# An antibody Fv against a bacterial tRNA-binding protein

The starting design is an antibody Fv seated on a loop of a bacterial tRNA-binding protein. All structures and binding outcomes here come from a predictive model, not from measurement.

Target: MDQTQPPDPIAIDDFLKLDVRVGTIVEAAPIPQARRPAYRLVIDLGPALGLKKSSAQVTVRYTPETLVGRQVLCVVNLPPRQVGPVRSEVLTLGVPDGDGAVVLIAPERAVPNGGRLY

Starting design: VH: QVQLVQSGAEVKKPGASVKVSCKASGYTFTDHNINWVRQAPGQGLEWMGWINLKTGNTDYAQKVQGRVTMTADTSTSTAYMDLRSLRSDDTAVYYCARLYLTPKQDKIDVWGQGTTVTVSS VL: DIVMTQTPLSLSVTPGQPASISCKSSQSLYHGTGKTYFYWYLQKPGQPPQLLIYEDSKRYSGVPDRFSGSGSGTDFTLKISRVEAEDVGIYYCMQSSQTSDTFGQGTKVEIK

A model of the two together, with the target as the first chain:
Amino acid sequence: MDQTQPPDPIAIDDFLKLDVRVGTIVEAAPIPQARRPAYRLVIDLGPALGLKKSSAQVTVRYTPETLVGRQVLCVVNLPPRQVGPVRSEVLTLGVPDGDGAVVLIAPERAVPNGGRLY
Amino acid sequence: QVQLVQSGAEVKKPGASVKVSCKASGYTFTDHNINWVRQAPGQGLEWMGWINLKTGNTDYAQKVQGRVTMTADTSTSTAYMDLRSLRSDDTAVYYCARLYLTPKQDKIDVWGQGTTVTVSS
Amino acid sequence: DIVMTQTPLSLSVTPGQPASISCKSSQSLYHGTGKTYFYWYLQKPGQPPQLLIYEDSKRYSGVPDRFSGSGSGTDFTLKISRVEAEDVGIYYCMQSSQTSDTFGQGTKVEIK
């Protein structure tokens, strides 16, 4: 049905437009005002980028306690979005599992914060 | 079967208040949110606000901010929309609608039958 | 608020012929969860709105396969492959990507 047409190819320069960085979650809390269940994350993206806020809909598989200290990948060059009282500055990346719940994407082993995806 | 059944039509004078009820059945009431949408005669749909039924949190459209209160009674599975300081341009059909949320689906899927509120002097 | 602009505002269709309705948003509706919070509704005369398409292209339960939704970012289309008499009414697009929902102004579909 909806999956019968693959996307058109892109150029490598299109991929390189994305700026995706590794960060460590240092704070996580519910956003009670969000229409859809979400956590406010504060993410340390290294010395150049510093701390950034992200709204992430990761409430099914994660708790604030399991999120803090975890490394994640974030897109850092998108316009901010407002989610209730939270200004979401970066997009925390994930993929759906078999039930449609978000599973976070992380480096295989610990790396310095601020590393860029290539 | 999922249903939202709303209270009956109301005729009000300017300056009065109206409270519309929306009774839910066929699902766990607090699992999903309720939106309120109105439609003036011959006009399109206008979102008024929503309520989170687990937390009680609300958010209202700017046009009605300060005049509307959305509440719920979980023991009766009933949502309420209270609109105060009525004006003639509040004449409309008022709908409640369910925001159905699961990890796989995100949809406003079930609407009440509508409640006509007429504001006239 | 995100402004949703529908075209055409009125459409007169011979039964059995295709119809197409466009809806443009003033901002991208991509939410970063991989979902597009974009919806199509039909309001038949004297009835509440009923959901046709959710999340851009997913048909709601019981909606015939002659209805299909597609789009990207800011440009969305509802197609009816063969219009039937029961399809008459006003079609609304809606976005739910931010704190407030907004609707398009509606497209009235009639049989000629």

Numbering is sequential along each chain. Binder residues are labelled heavy or light; all other numbered residues are the target's.

The target loop presents Arg35 and Arg36. Arg35 lies against heavy Trp50, hydrogen-bonds to heavy Asn35 and forms a salt bridge with light Asp101. Arg36 pairs with heavy Asp106, amid heavy Leu101, light Tyr37 and light Ser96. Heavy Pro103 and Lys104, in CDR-H3, cover another target stretch, Gly98 to Ala101. This design is the first baseline.

## Round 1: Heavy 57 and 106, light 57

Phenylalanine goes in place of heavy Asn57, which hydrogen-bonds to the Pro32 backbone; lysine in place of heavy Asp106, the partner of Arg36; and aspartate in place of light Ser57, which grazes Asp2.

The set is expected to hurt greatly, and the baseline stands. No reliable pose emerges. Lysine facing arginine plausibly turns attraction into repulsion, though the other swaps may contribute.

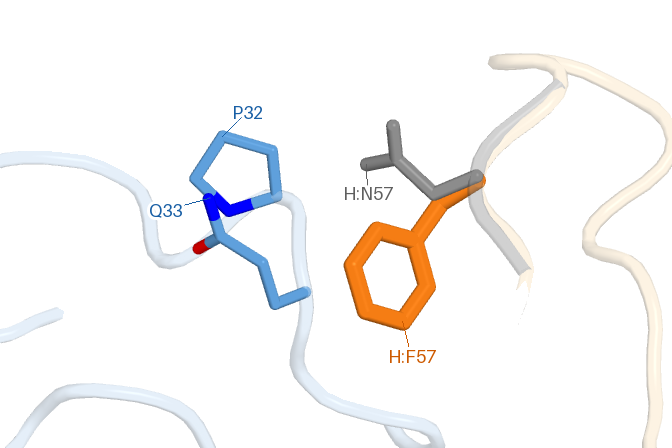
Phenylalanine (orange) in place of heavy Asn57 (gray), laid onto the earlier pose beside target Pro32 and Gln33 (blue). Dashes in these pictures mark polar contacts in a single prediction; some don't hold up in repeat predictions, and the text doesn't count them.

## Round 2: Heavy 103 and 104, light 30

Serines stand in place of heavy Pro103, which rests on Gly100 and Ala101, and heavy Lys104, which contacts Gly98 through Gly100. Phenylalanine comes in place of light Tyr30, whose backbone bonds to Arg81.

Inferior by the score, the variant is dropped. Its pose is uncertain, but losing proline's rigid ring may loosen CDR-H3.

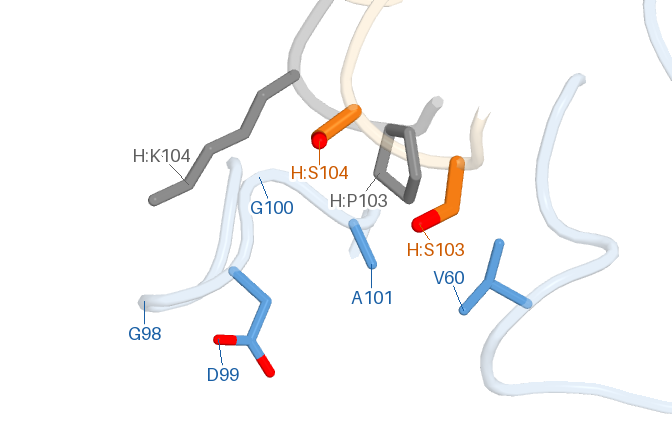
Serines in place of heavy Pro103 and Lys104, with target Val60 and Gly98 through Ala101.

## Round 3: Heavy 57, light 57

This round puts tyrosine in place of heavy Asn57, bonded to the Pro32 backbone, and lysine in place of light Ser57, at the edge of Asp2.

The pair is expected to help and enters the baseline. The tyrosine lies against Gln33, the lysine finds no lasting partner, and heavy Asp106 stops packing against Arg36 but keeps its salt bridge. A broad ring may suit this part of the loop better than a small amide.

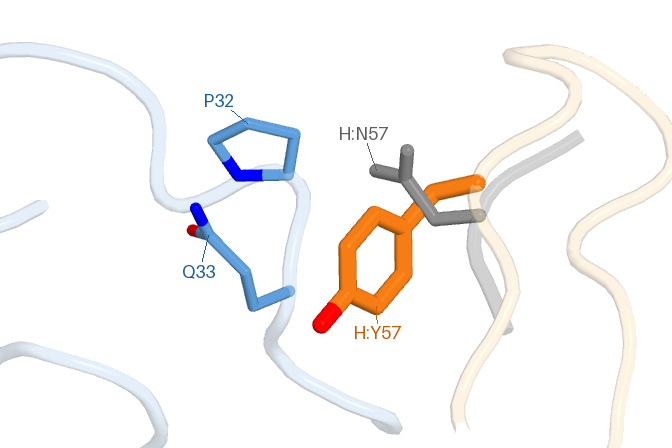
Tyrosine in place of heavy Asn57, with target Pro32 and Gln33.

## Round 4: Heavy 103, light 101

Histidine is tried in place of heavy Pro103, over Gly100 and Ala101, with glutamine in place of light Asp101, the partner of Arg35.

By the score this is inferior, so neither stays. Histidine keeps proline's contacts and adds Val60 and the Asp99 backbone, while heavy Lys104 trades its Gly98 bond for a salt bridge to Asp99. Glutamine hardly reaches Arg35, and the lost charge pair may outweigh those additions.

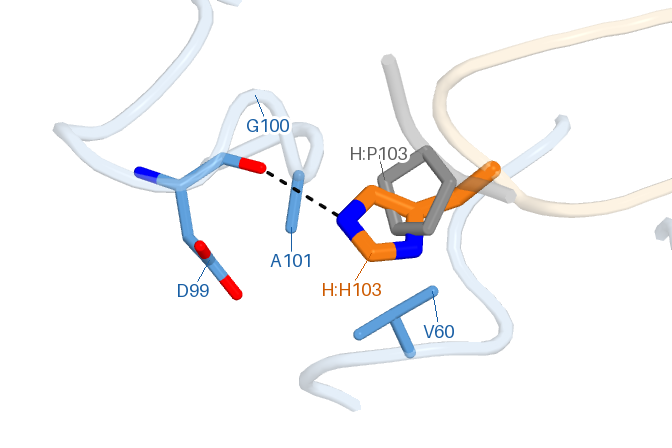
Histidine in place of heavy Pro103, with target Val60 and Asp99 through Ala101.

## Round 5: Heavy 108, light 101

The swaps are histidine in place of heavy Ile108, which brushes Arg35, and tyrosine in place of light Asp101, which pairs with it.

The result is far inferior by the score and is discarded. With no dependable pose, one can only infer that Arg35 misses its counter-charge or is crowded by the rings.

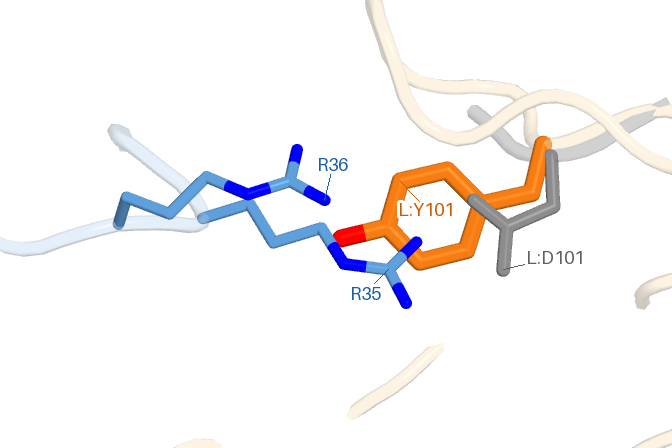
Tyrosine in place of light Asp101, laid onto the earlier pose beside target Arg35 and Arg36.

## Round 6: Heavy 99 and 104

Glutamate goes in place of heavy Leu99, which lies against Arg35, and asparagine in place of heavy Lys104, which bonds to the Gly98 backbone and covers Asp99 and Gly100.

The score is about level, and the baseline holds. Glutamate forms a salt bridge with Arg35, while asparagine only skims the target. A gain may cancel a loss, or neither may matter much.

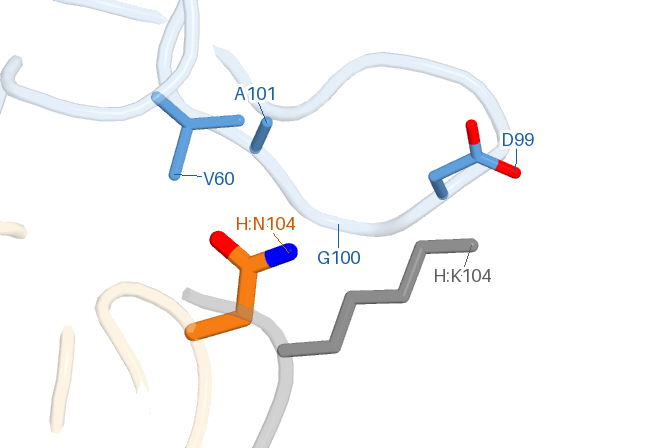
Asparagine in place of heavy Lys104 near target Val60 and Asp99 through Ala101, with the old binder laid onto the new pose.

## Round 7: Heavy 99 and 104 again

Asparagine in place of heavy Lys104, beside Gly98 through Gly100, now accompanies tyrosine in place of heavy Leu99, beside Arg35.

Little change is expected, and neither is kept. The tyrosine packs against Arg35 and hydrogen-bonds to Arg36, but heavy Tyr57 leaves Gln33 and asparagine again makes only faint contact. Heavy position 99 appears to tolerate quite different side chains.

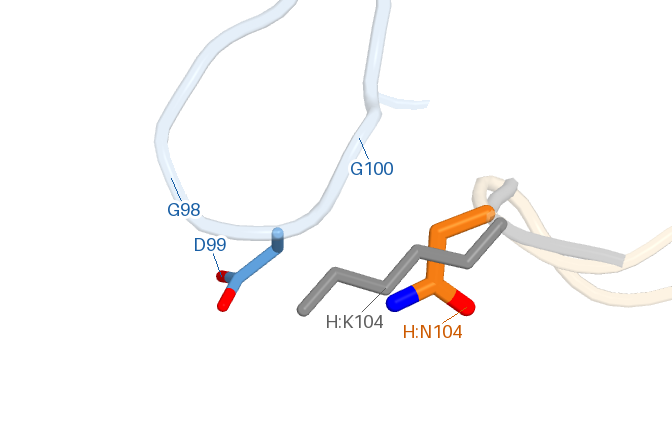
Asparagine in place of heavy Lys104, with target Gly98, Asp99 and Gly100.

## Round 8: Heavy 57 and 106

Asparagine returns in place of heavy Tyr57, which rests on Gln33, and serine enters in place of heavy Asp106, the partner of Arg36.

These swaps are expected to hurt and are set aside. Asparagine regains the Pro32 backbone, serine bonds to and packs against Arg36, and light Tyr37 bonds to target Gln57. Neutral hydrogen bonds seem not to repay the loss of both ring and salt bridge.

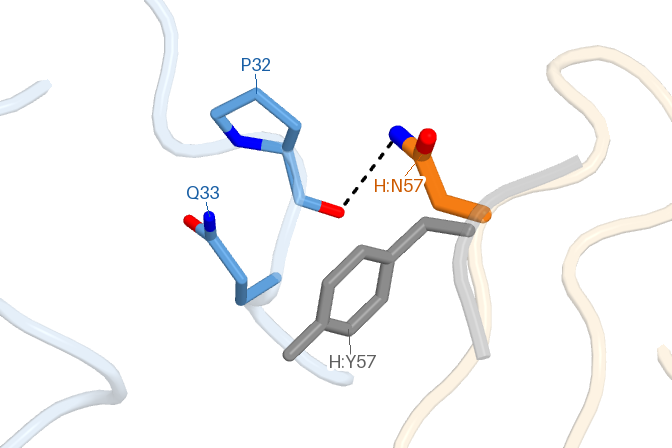
Asparagine in place of heavy Tyr57, with target Pro32 and Gln33.

## Round 9: Heavy 57, 103 and 106

Phenylalanine sits in place of heavy Tyr57, on Gln33; serine in place of heavy Pro103, on Gly100 and Ala101; and glutamate in place of heavy Asp106, paired with Arg36.

The score rates this far inferior, leaving the baseline unchanged. Phenylalanine covers Pro32 and Gln33, and glutamate bridges both arginines, but serine scarcely meets the target and heavy Lys104 shifts its backbone partner from Gly98 to Asp99. A reshaped CDR-H3 may be responsible, though the contacts hardly explain so large a drop.

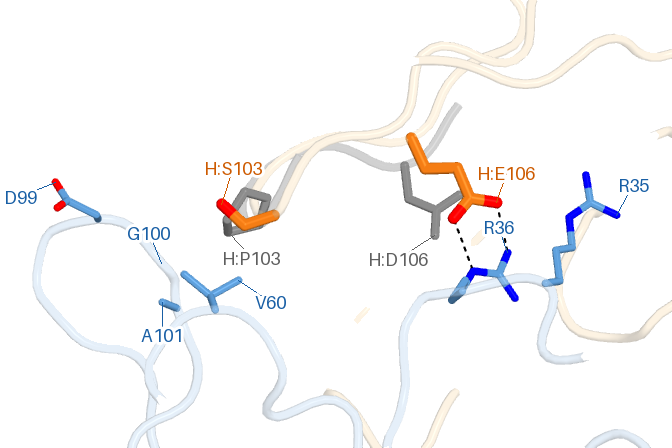
Serine in place of heavy Pro103 and glutamate in place of heavy Asp106, with target Arg35, Arg36, Gly100 and Ala101.

## Round 10: Heavy 101 and 108

Glycine comes in place of heavy Leu101, which presses on Arg36, and leucine in place of heavy Ile108, marginally touching Arg35.

The pair is expected to hurt and is not retained. Neither new residue holds a contact. Glycine probably leaves the arginine's hydrocarbon stem less covered and the binder loop more flexible.

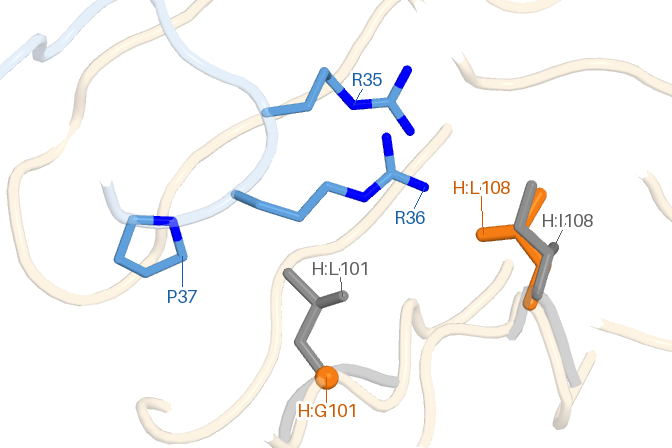
Glycine in place of heavy Leu101 and leucine in place of heavy Ile108, with target Arg35, Arg36 and Pro37.

## Round 11: Heavy 101, light 31 and 39

Valine goes in place of heavy Leu101, against Arg36. Phenylalanines go in place of light His31, which bonds to and packs against target Gln57, and light Tyr39, which grazes Arg36.

Far superior by the score, this becomes the baseline. Valine still meets Arg36, light Phe31 lies on Arg81, and light Phe39 has no stable contact. Heavy Leu99 now reaches Arg36, and the light Ser97 backbone bonds to Arg35 and Arg36. An aromatic face suits arginine, and the smaller valine may let the loop settle, but no swap is tested alone.

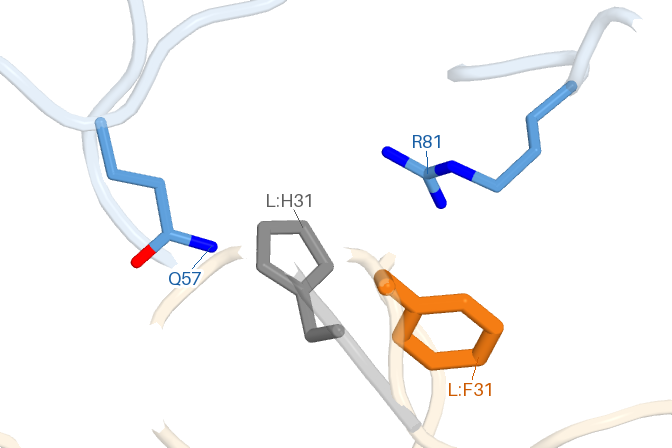
Phenylalanine in place of light His31, with target Gln57 and Arg81.

## Round 12: Light 39 and 57

Tyrosine returns in place of light Phe39, which lacks a steady partner, and serine in place of light Lys57, now brushing Asp2.

The reversions are expected to help, and both join the baseline. Tyrosine only grazes Arg36 and serine holds no contact, so the effect is probably indirect. Heavy Asn52 gains a bond to the Ala34 backbone and light Ser96 one to Arg35, while light Gln98 leaves Arg36 and bonds to the Gln33 backbone. The gains of rounds 3 and 11 thus likely came from their other swaps.

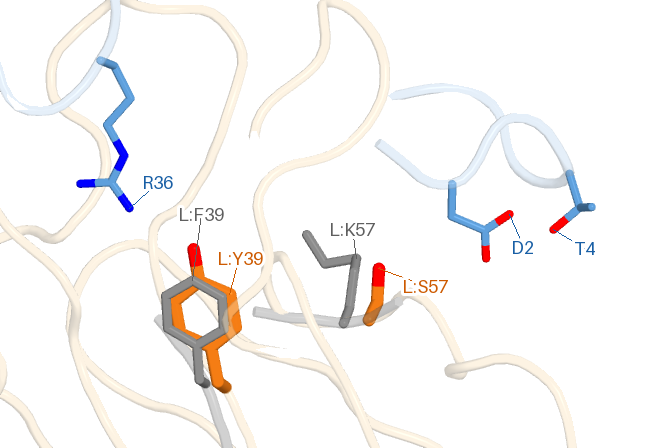
Serine in place of light Lys57 and tyrosine in place of light Phe39, with target Asp2, Thr4 and Arg36.

## Round 13: Heavy 33 and 99, light 98

Arginine is put in place of heavy Asn33, bonded to the Arg35 backbone, and aspartate in place of heavy Leu99, against Arg36. Isoleucine stands in place of light Gln98, which bonds to the Gln33 and Arg35 backbones and touches Ala34 and Val83.

This is expected to hurt badly, and the baseline stays. Aspartate pairs with Arg35, but the new arginine, though keeping the backbone bond, brings positive charge near Arg35 and Arg36. Isoleucine merely brushes Gln82 and Val83, and heavy Asn52 and Thr55 lose their bonds. Repulsion and lost hydrogen bonds probably both count.

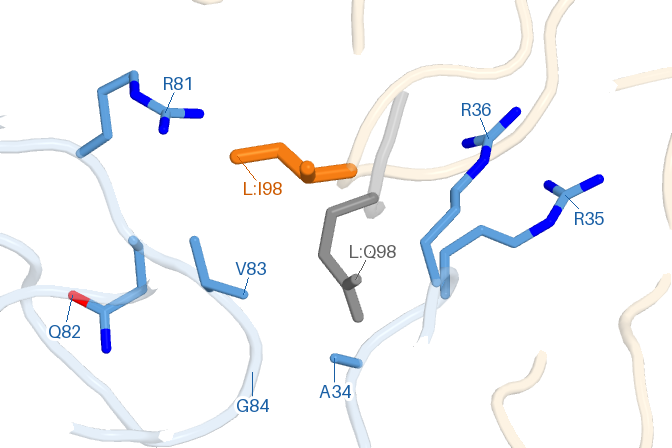
Isoleucine in place of light Gln98, with target Ala34 through Arg36 and Arg81 through Gly84.

## Round 14: Heavy 50, light 97

Leucine appears in place of heavy Trp50, the platform for Arg35, and arginine in place of light Ser97, whose backbone bonds to that same residue.

The variant is far inferior by the score and goes no further. Leucine still touches Arg35, but the new arginine only skims Arg36, and heavy Asn35 and light Ser96 lose their bonds to Arg35. The flat indole may be what aligns Arg35 with these partners, although the added charge could also disturb it.

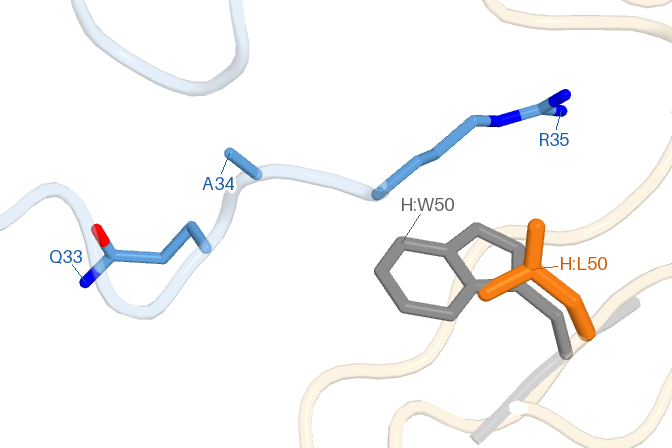
Leucine in place of heavy Trp50, with target Gln33, Ala34 and Arg35.

## Round 15: Heavy 101, light 96

Leucine returns in place of heavy Val101, against Arg36, with glycine in place of light Ser96, which hydrogen-bonds to Arg35 and Arg36.

Expected to hurt, the pair is left out. Leucine meets Arg36, while glycine keeps only the backbone bond to it. Heavy Asn52 and Thr55 lose their bonds, despite new packing by heavy Trp50 and Tyr57. The missing hydroxyl, the bulkier leucine or both may shift the loop.

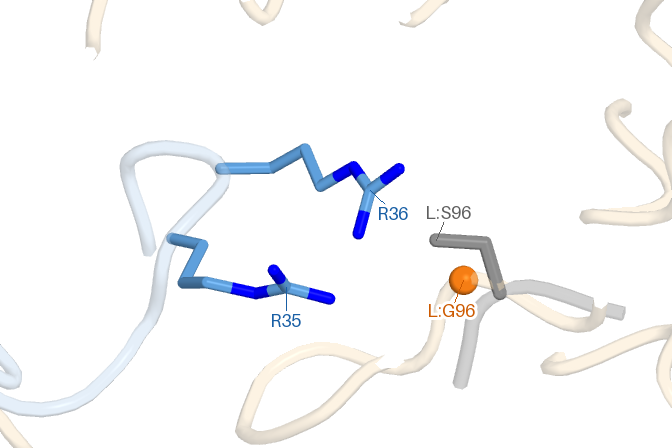
Glycine in place of light Ser96, with target Arg35 and Arg36.

## Round 16: Heavy 57 and 106

Leucine is tried in place of heavy Tyr57, on Gln33, and threonine in place of heavy Asp106, paired with Arg36.

By the score the result is far inferior, and the baseline remains. Leucine moves onto Pro32, threonine bonds to and packs against Arg36, and heavy Asn33, Asn52 and Thr55 lose their bonds to the target backbone. As in round 8, removing ring and charge together appears costly.

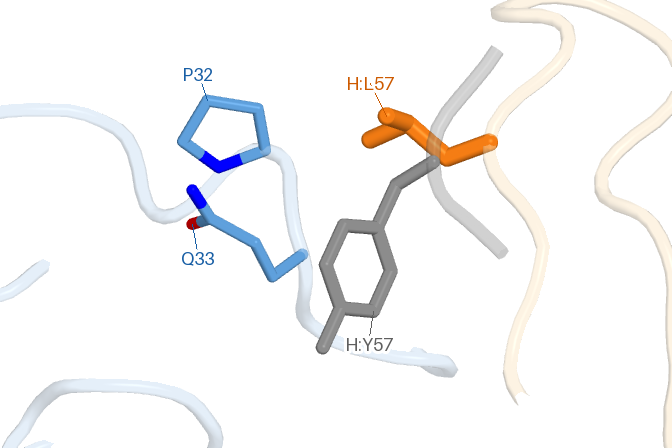
Leucine in place of heavy Tyr57, with target Pro32 and Gln33.

## Round 17: Heavy 103, light 32

Alanine goes in place of heavy Pro103, on Gly100 and Ala101, and arginine in place of light Gly32, which just reaches Leu91.

Together they are expected to hurt, so neither is adopted. Alanine preserves proline's contacts. The arginine reaches Leu78, Leu91 and the Pro79 backbone but lies against like-charged Arg81, which light Phe31 no longer covers. Repulsion or a looser CDR-H3 may outweigh the added contact.

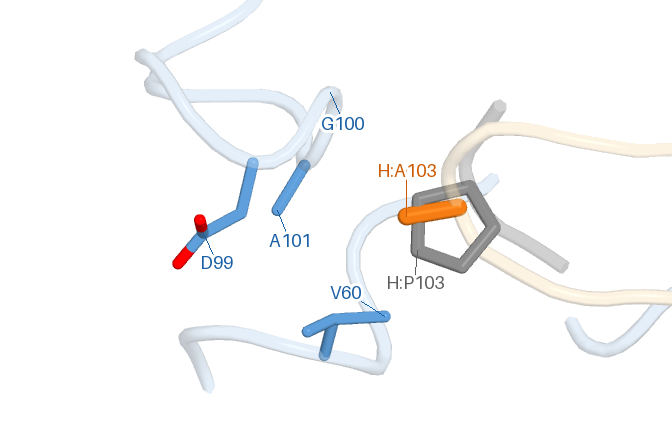
Alanine in place of heavy Pro103, with target Val60 and Asp99 through Ala101.

## The best design and what the target wants

The round 12 design ranks highest, far superior to the start by the score, with a confidently predicted interface. It carries tyrosine in place of heavy Asn57, valine in place of heavy Leu101 and phenylalanine in place of light His31.

Final design: VH: QVQLVQSGAEVKKPGASVKVSCKASGYTFTDHNINWVRQAPGQGLEWMGWINLKTGYTDYAQKVQGRVTMTADTSTSTAYMDLRSLRSDDTAVYYCARLYVTPKQDKIDVWGQGTTVTVSS VL: DIVMTQTPLSLSVTPGQPASISCKSSQSLYFGTGKTYFYWYLQKPGQPPQLLIYEDSKRYSGVPDRFSGSGSGTDFTLKISRVEAEDVGIYYCMQSSQTSDTFGQGTKVEIK

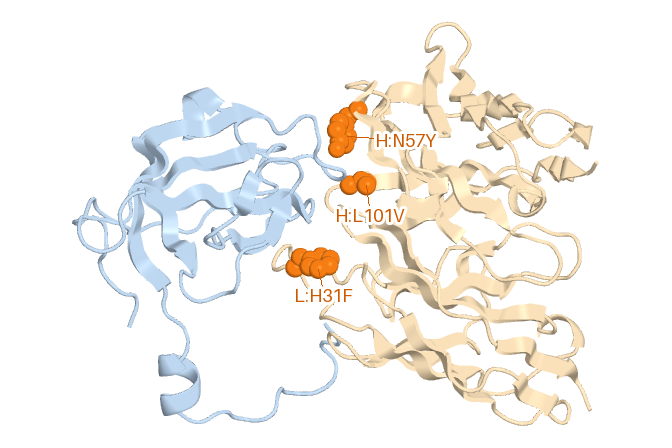
The final complex, with the target pale blue, the binder pale orange and side chains that differ from the start as orange spheres.

The predictions favor a binder built around target Arg35 and Arg36. Aspartates at light 101 and heavy 106 supply counter-charge, heavy Trp50, light Tyr37 and a compact valine at heavy 101 supply packing, and heavy Asn35 and light Ser96 supply hydrogen bonds. Neutral polar side chains at heavy 33, 52 and 55 and light 98 hold the loop's backbone.

Around this core, they favor tyrosine at heavy 57 against Gln33, phenylalanine at light 31 against Arg81, and proline at heavy 103 over Gly100 and Ala101. Heavy 99 and 104 look more permissive.

Because the swaps come in groups, each preference is an inference. On that basis, the predictions argue against altering either aspartate or the proline, trading the interface rings for leucine, cutting contact residues down to glycine, or adding positive charge beside the target's arginines.